Client: The target is a bacterial peptidase A2 domain-containing protein, possibly just one domain of it. The site is mostly strands, with adjoining loops, and the binder is a nanobody.

Target sequence: MSIEFPLRQKRTPFGLVSDPKIPVTIRLLRGDRRYYFLLDTGADFSLAPRRLAHQVGLDWEQLRASQVIGVEQRGVNARVGRLPIRVGPLDFTVRCFFVDALRTPFILGRADFLDHLILHIDPSARRIILDDIP

Starting nanobody: QVQLQESGGGLVQAGGSLRLSCAASGNISSIIYRGWYRQAPGKERELVAGIFFFGTTKYADSVKGRFTISRDNAKNTVYLQMNSLKPEDTAVYYCAVATYLSAGGPNEPDYWGQGTQVTVSS

Here is the predicted structure of the unmutated complex.
């Protein structure tokens, strides 16, 4: 199965670069909401801000404590849990680090997601394709 | 902590039907996945049917079109309707759930019921 998204650009102080974000539906206590997650082949696991854990109704104190992967983030508090998500018509559950730090990005990593599909990033066609989804 | 209580197993003739039920209690708000698994003597335990958080279902190929998983969230119960039963469906059937609190692999069950025997005679 294949799902397609537009590949947009973002402006940086150093020019335009591609911005491989996709819309992800998450069920909050107040209802379903779409979030744009960066597809990151360099991330072992998915990441989201601590506030998302609160919004989905997770008890922060009962989640397992861990550190965020990466040397520059040594000592940043994070907790790991399973996050159900919907991408297009498909459901996934991903291990996700909820990070207690200012300006934490929304990231979909390899575990439970990118490891199970073929990712095409095509800047010339301005497309993101998630292919060979089981 | 989640506790699971299965019911509905038994002996049935080939071509018959059974409906399994699994009621959950305890920390039920933590449940993100419910599944039915089975294990026949001398075989590895296998997924039969699962229902994901958003309601999507998955079935083993051997049971597609014959078995239906469903849930009643108000009763915290998951069901397996088994139709057109065959002798090869004979196994112990287990209810299992996964919660968001586990750091294990996604949808790997964290809690298991004790199992209920299903025996299909020819």
């Amino acid at each position: 199965m294949s799902i397609e998204f537009p590949l947009r650009q973002k402006r940086t102080p150093f020019g335009l670069v591609s911005d491989p974000k996709i819309p992800v539906t998450i069920r909050l206590l107040r209802g379903d909401r779409r979030y744009y997650f960066l597809l990151d082949t360099g991330a072992d696991f998915s990441l989201a801000p601590r506030r998302l854990a609160h919004q989905v109704g997770l008890d922060w104190e009962q989640l397992r404590a861990s550190q965020v992967i990466g040397v520059e983030q040594r000592g940043v508090n994070a907790r790991v849990g399973r996050l159900p998500i919907r991408v297009g018509p498909l459901d996934f559950t991903v291990r996700c680090f909820f990070v207690d730090a200012l300006r934490t990005p929304f990231i979909l990593g390899r575990a439970d997601f990118l490891d199970h599909l073929i990712l095409h990033i095509d800047p010339s066609a301005r497309r993101i394709i998630l292919d060979d989804i089981p | 902590q989640v506790q699971l209580q299965e019911s509905g197993g038994g002996l049935v003739q080939a071509g018959g039907s059974l409906r399994l039920s699994c009621a959950a209690s305890g920390n039920i708000s933590s449940i993100i996945y419910r599944g039915w698994y089975r294990q026949a003597p001398g075989k590895e335990r296998e997924l039969v049917a699962g229902i994901f958080f958003f309601g999507t279902t998955k079935y083993a190929d051997s049971v597609k079109g014959r078995f239906t998983i469903s849930r009643d969230n108000a009763k915290n119960t998951v069901y397996l309707q088994m139709n057109s039963l065959k002798p090869e469906d004979t196994a112990v059937y287990y209810c299992a759930v996964a919660t968001y609190l586990s750091a294990g692999g996604p949808n790997e069950p964290d809690y298991w019921g004790q199992g209920t025997q299903v025996t299909v005679s020819s």

Consultant: Structures and outcomes here come from computed predictions of the interface, not from measurements. Numbering runs sequentially along each chain, without an antibody scheme. The reference is the best design so far, initially this one.

Client: Is binding lost with T99→I, G105→L and D110→Y in CDR3?

Consultant: Yes, predicted binding declines sharply. In the reference, T99 and G105 make backbone hydrogen bonds to target R82, and D110 forms a salt bridge with it. The candidate cannot be placed reliably, so blaming the lost charge is only an inference.

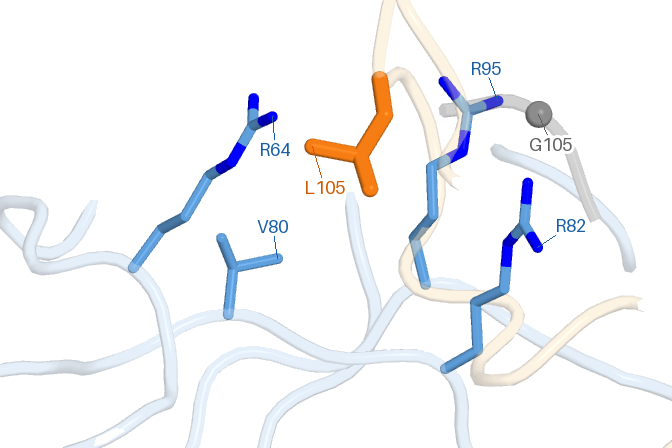
G105→L overlaid on the earlier pose near target R82 and R95, with the old side chain gray, the new one orange and target residues blue. Only one of the repeated predictions is pictured each time, with dashes for its possible hydrogen bonds; some don't hold up in repeat predictions, and the text doesn't count them.

Client: Would you keep or drop the candidate with F52→M, Y100→Q and G105→P?

Consultant: Keep it as the reference; predicted binding improves greatly. In CDR2, F52 only grazes target D91, whereas flexible M52 rests against D91 and F92. Q100 retains tyrosine's contact with target L58 and backbone pairing with R82, adding contact with P84 and a hydrogen bond to R82's backbone. P105 keeps its bond to R82 and may stiffen the loop. Any of these substitutions could contribute.

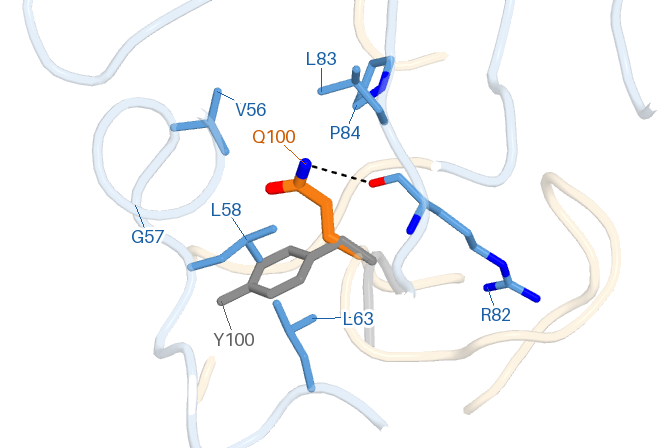
Y100→Q beside target L58, R82 and P84.

Client: Are F54→R, L101→H and E108→A together an improvement or a regression?

Consultant: A large predicted regression. F54 in CDR2 lies against target R27, P84, I85, R86 and D91. Arginine there gains a salt bridge to target D32 but brings positive charge close to R27 and R86, probably causing repulsion. Binder M52 also loses its packing. H101 reaches more of the target, and A108 keeps the backbone bond to target R82.

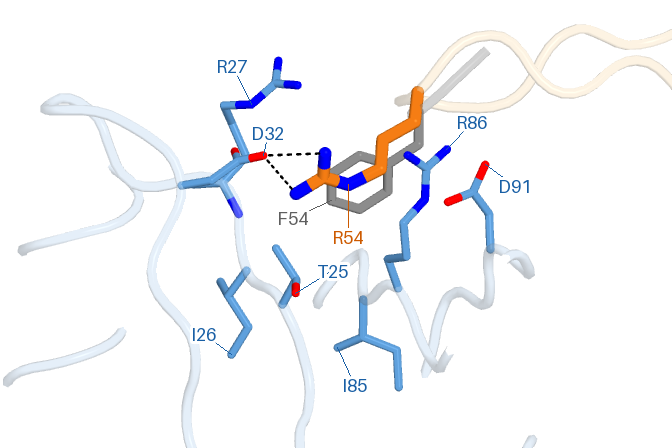
F54→R among target R27, D32 and R86.

Client: Which way do T99→I and L101→S shift affinity?

Consultant: Upward; predicted affinity rises, and this becomes the reference. I99 preserves threonine's backbone bond to target R82. Small, polar S101 gives up leucine's contact with target Q62 and only brushes L58, L63 and V80. These contacts don't explain the gain.

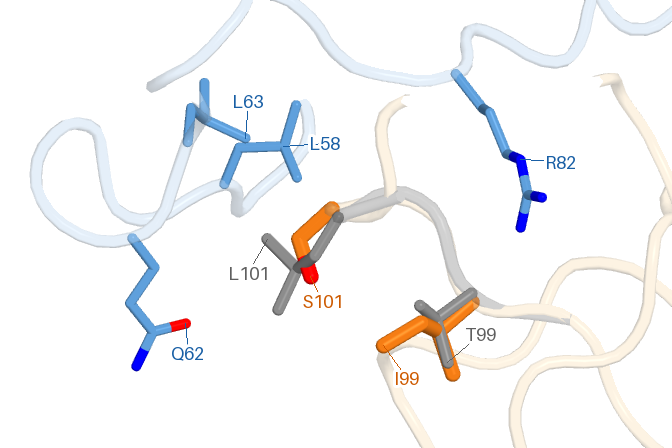
L101→S and T99→I near target L58, Q62 and R82.

Client: Do F53→L and I99→T improve affinity?

Consultant: No, predicted affinity is about steady, so the reference stays. L53 in CDR2 touches target R27 and P84, as phenylalanine does, and adds a backbone hydrogen bond to R27. Binder position 99 bonds to target R82 either way. The substitutions could be neutral or could offset each other.

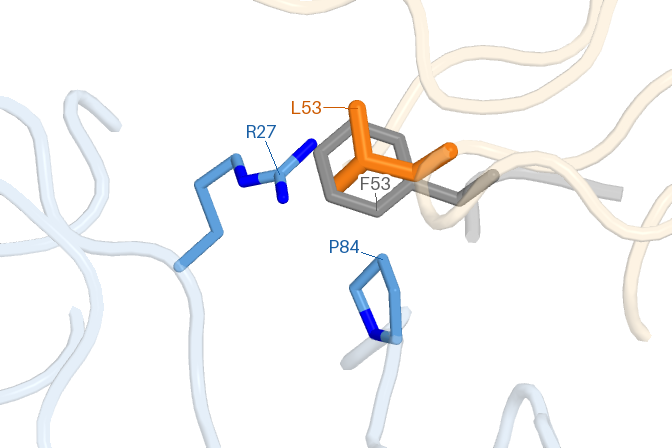
F53→L beside target R27 and P84.

Client: After F53→Y and A103→K, does the binder attach better?

Consultant: No, it is predicted to attach less well. Y53 still meets target R27 and P84, and K103 in CDR3 still meets target R64 and V80. Lysine's positive charge may be unwelcome beside R64, but the unchanged contacts leave the cause open.

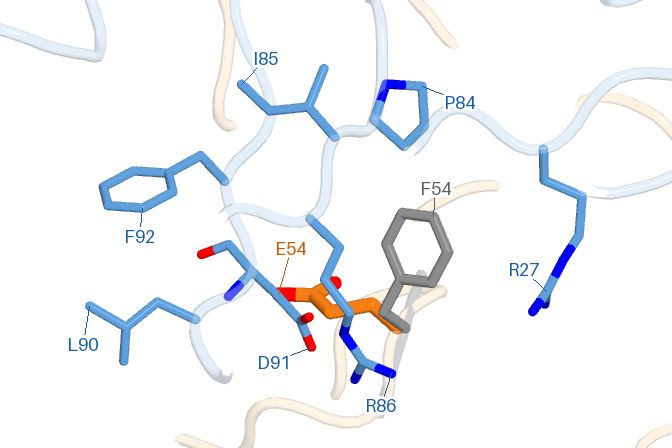
Client: Is binding lost with F54→I and G104→N?

Consultant: Two candidates need to be set in order first. The one with F54→E, I99→E and G104→W precedes the one with F53→Y and A103→K, and its predicted binding declines sharply. It has no dependable pose. Glutamate probably replaces F54's nonpolar packing poorly, despite the nearby target arginines, and bulky tryptophan may distort the loop where binder I99 and G104 bond to target R82. Neither candidate is carried forward.

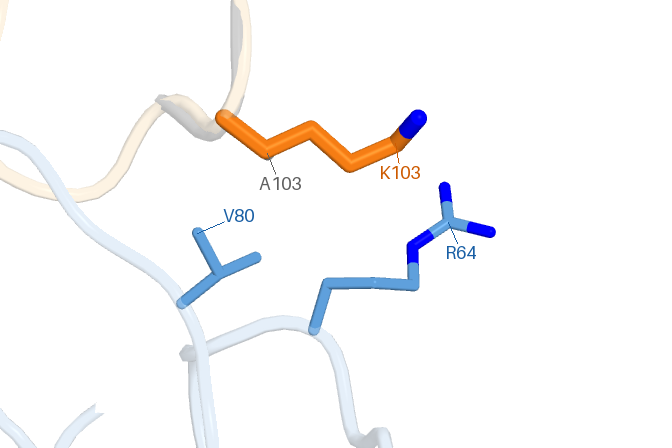
A103→K beside target R64 and V80.

Client: And with F54→I and G104→N, would you keep the candidate or drop it?

Consultant: Drop it; predicted binding suffers badly, and no trustworthy placement emerges. Branched isoleucine may not reproduce the flat ring's fit against target P84 and R86. Asparagine may restrict the turn that lets binder G104 bond to target R82.

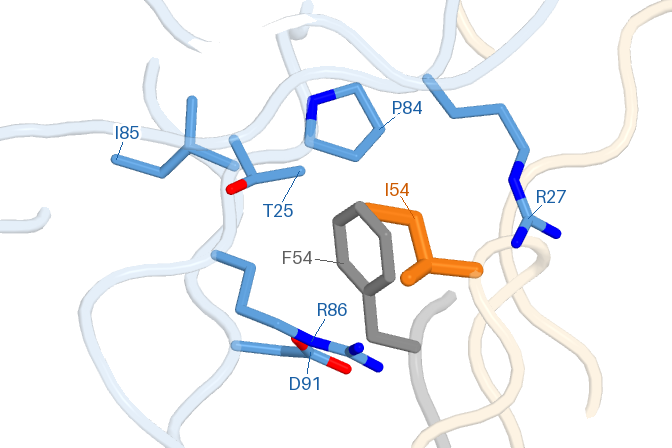
F54→I among target R27, P84 and R86.

Client: Are I32→H and P106→Y an improvement or a regression?

Consultant: A large predicted regression. In CDR1, H32 keeps isoleucine's contact with target R82 but trades P84 for a hydrogen bond to T93. In CDR3, Y106 keeps proline's contacts with target T93 and D112 but loses R95. Binder Q100 also loses its side-chain bond to R82's backbone, suggesting that the loop shifts.

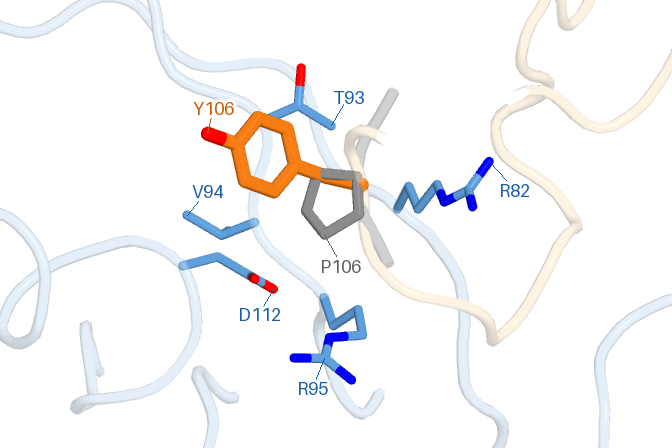
P106→Y near target T93, R95 and D112.

Client: In which direction do Q100→F and S101→M move affinity?

Consultant: Downward; predicted affinity drops steeply, and the pose is uncertain. Phenylalanine lacks the amide with which Q100 bonds to target R82's backbone, while methionine adds bulk where S101 scarcely meets the target. Either could matter.

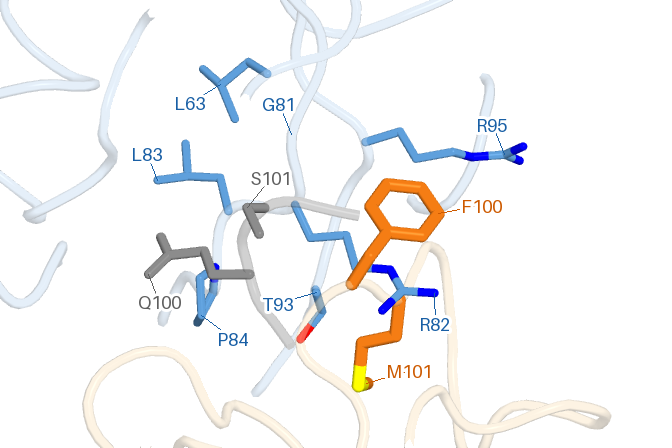
Q100→F and S101→M overlaid on the earlier pose near target L63, R82 and P84.

Client: Do F53→L and T56→S improve affinity?

Consultant: Yes, predicted affinity improves, making this the reference. L53 again adds a backbone bond to target R27. S56 in CDR2 keeps threonine's hydrogen bonds and packing with target D91, so the methyl group appears dispensable. Since L53 gives no net gain alongside I99→T, serine or the retained I99 may matter, but neither is isolated.

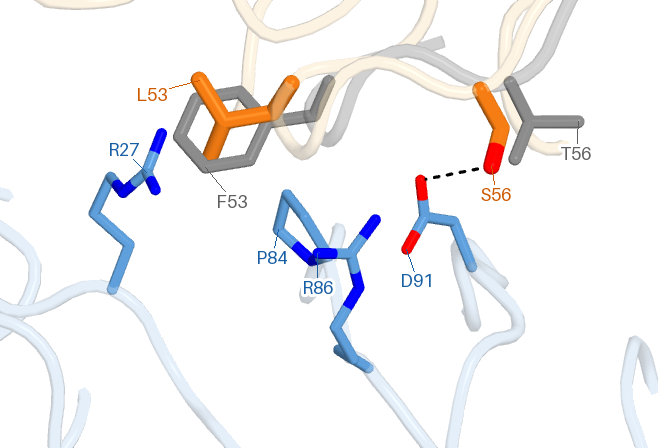
T56→S and F53→L near target R27, P84 and D91.

Client: Does the binder attach better after F54→L and S101→V?

Consultant: No, it is predicted to attach far less well, with no reliable pose. The reference's F54 now spans target T25 to R27, P84 to R86, and D91. Leucine is hydrophobic but may not cover that surface. Valine's effect at the lightly engaged binder position 101 cannot be separated out.

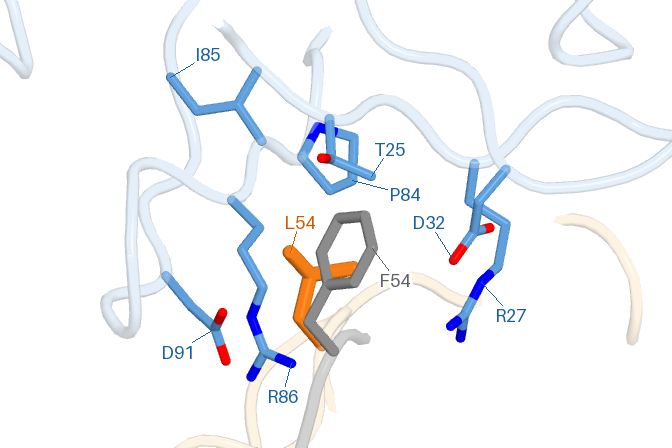
F54→L among target T25, R27, P84 and R86.

Client: Is binding lost with F54→N and D110→E?

Consultant: Yes, modelled binding falls heavily, and the placement is unresolved. Small, polar asparagine removes the ring's packing surface. Glutamate keeps D110's charge, though its extra length might misalign the salt bridge to target R82.

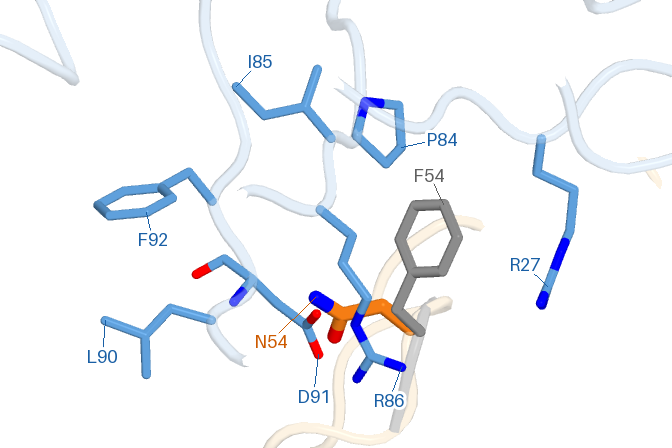
F54→N overlaid on the earlier pose near target R27, P84 and R86.

Client: Would you keep or drop N107→D with D110→W?

Consultant: Drop it; predicted binding suffers greatly. In CDR3, N107's hydrogen bond to target T93 dwindles to a glancing touch. W110 loses the salt bridge to target R82 and finds no stable contact, and binder I99 also loses its bond to R82. This polar network seems important.

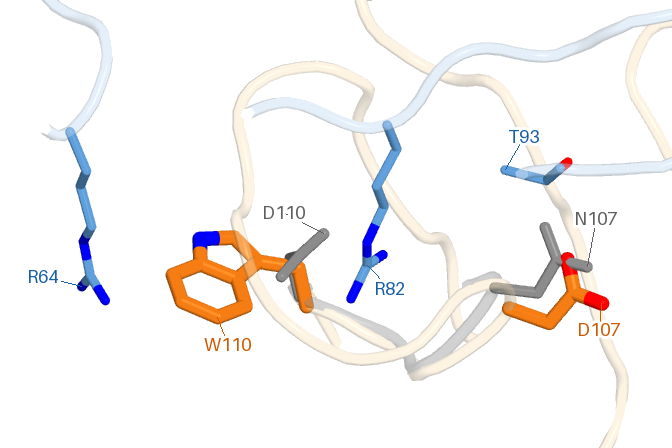
N107→D and D110→W near target R82 and T93.

Client: Are F54→L, S56→A and E108→G an improvement or a regression?

Consultant: A large predicted regression, without a credible pose. Leucine again removes the ring, alanine lacks the hydroxyl that bonds to target D91, and glycine may loosen the backbone that meets target R82. Their shares are unknown.

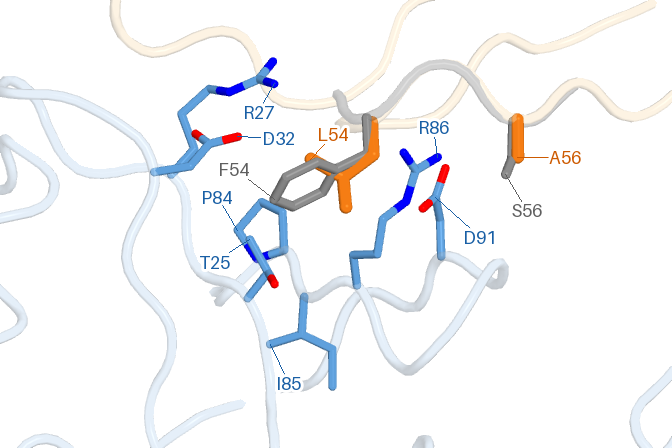
F54→L and S56→A overlaid on the earlier pose near target R27, R86 and D91.

Client: Which design is best overall?

Consultant: The one carrying F52→M, F53→L, T56→S, T99→I, Y100→Q, L101→S and G105→P, which is predicted to bind far better than the start.

Final sequence: QVQLQESGGGLVQAGGSLRLSCAASGNISSIIYRGWYRQAPGKERELVAGIMLFGSTKYADSVKGRFTISRDNAKNTVYLQMNSLKPEDTAVYYCAVAIQSSAGPPNEPDYWGQGTQVTVSS

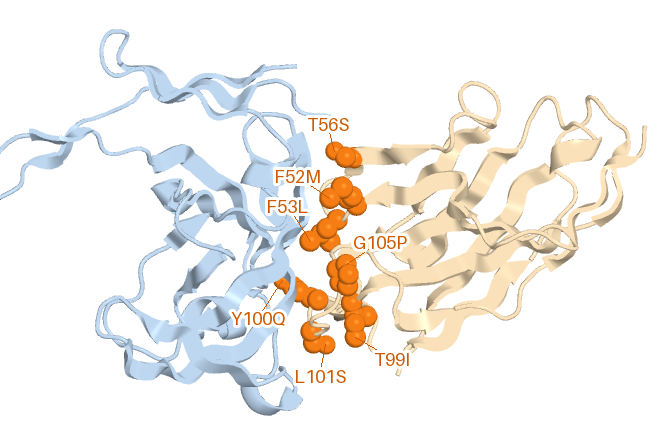
The whole final complex, with the target pale blue, the binder pale orange and side chains that differ from the start as orange spheres.

Client: What does this target want from a binder?

Consultant: The predictions favor a CDR2 with aromatic F54 against target R27, P84 and R86, hydrophobic M52 and L53 alongside, and a small hydroxyl side chain at 56 for target D91. In CDR3 they favor backbone bonds around target R82, supported by Q100's amide, D110's short acidic side chain and the compact G104, P105 and P106, with N107 bonding to target T93.

They disfavor replacing binder F54 or D110, enlarging G104, and adding positive charge beside the target's arginines. Because every candidate combines substitutions, these individual preferences remain inferences.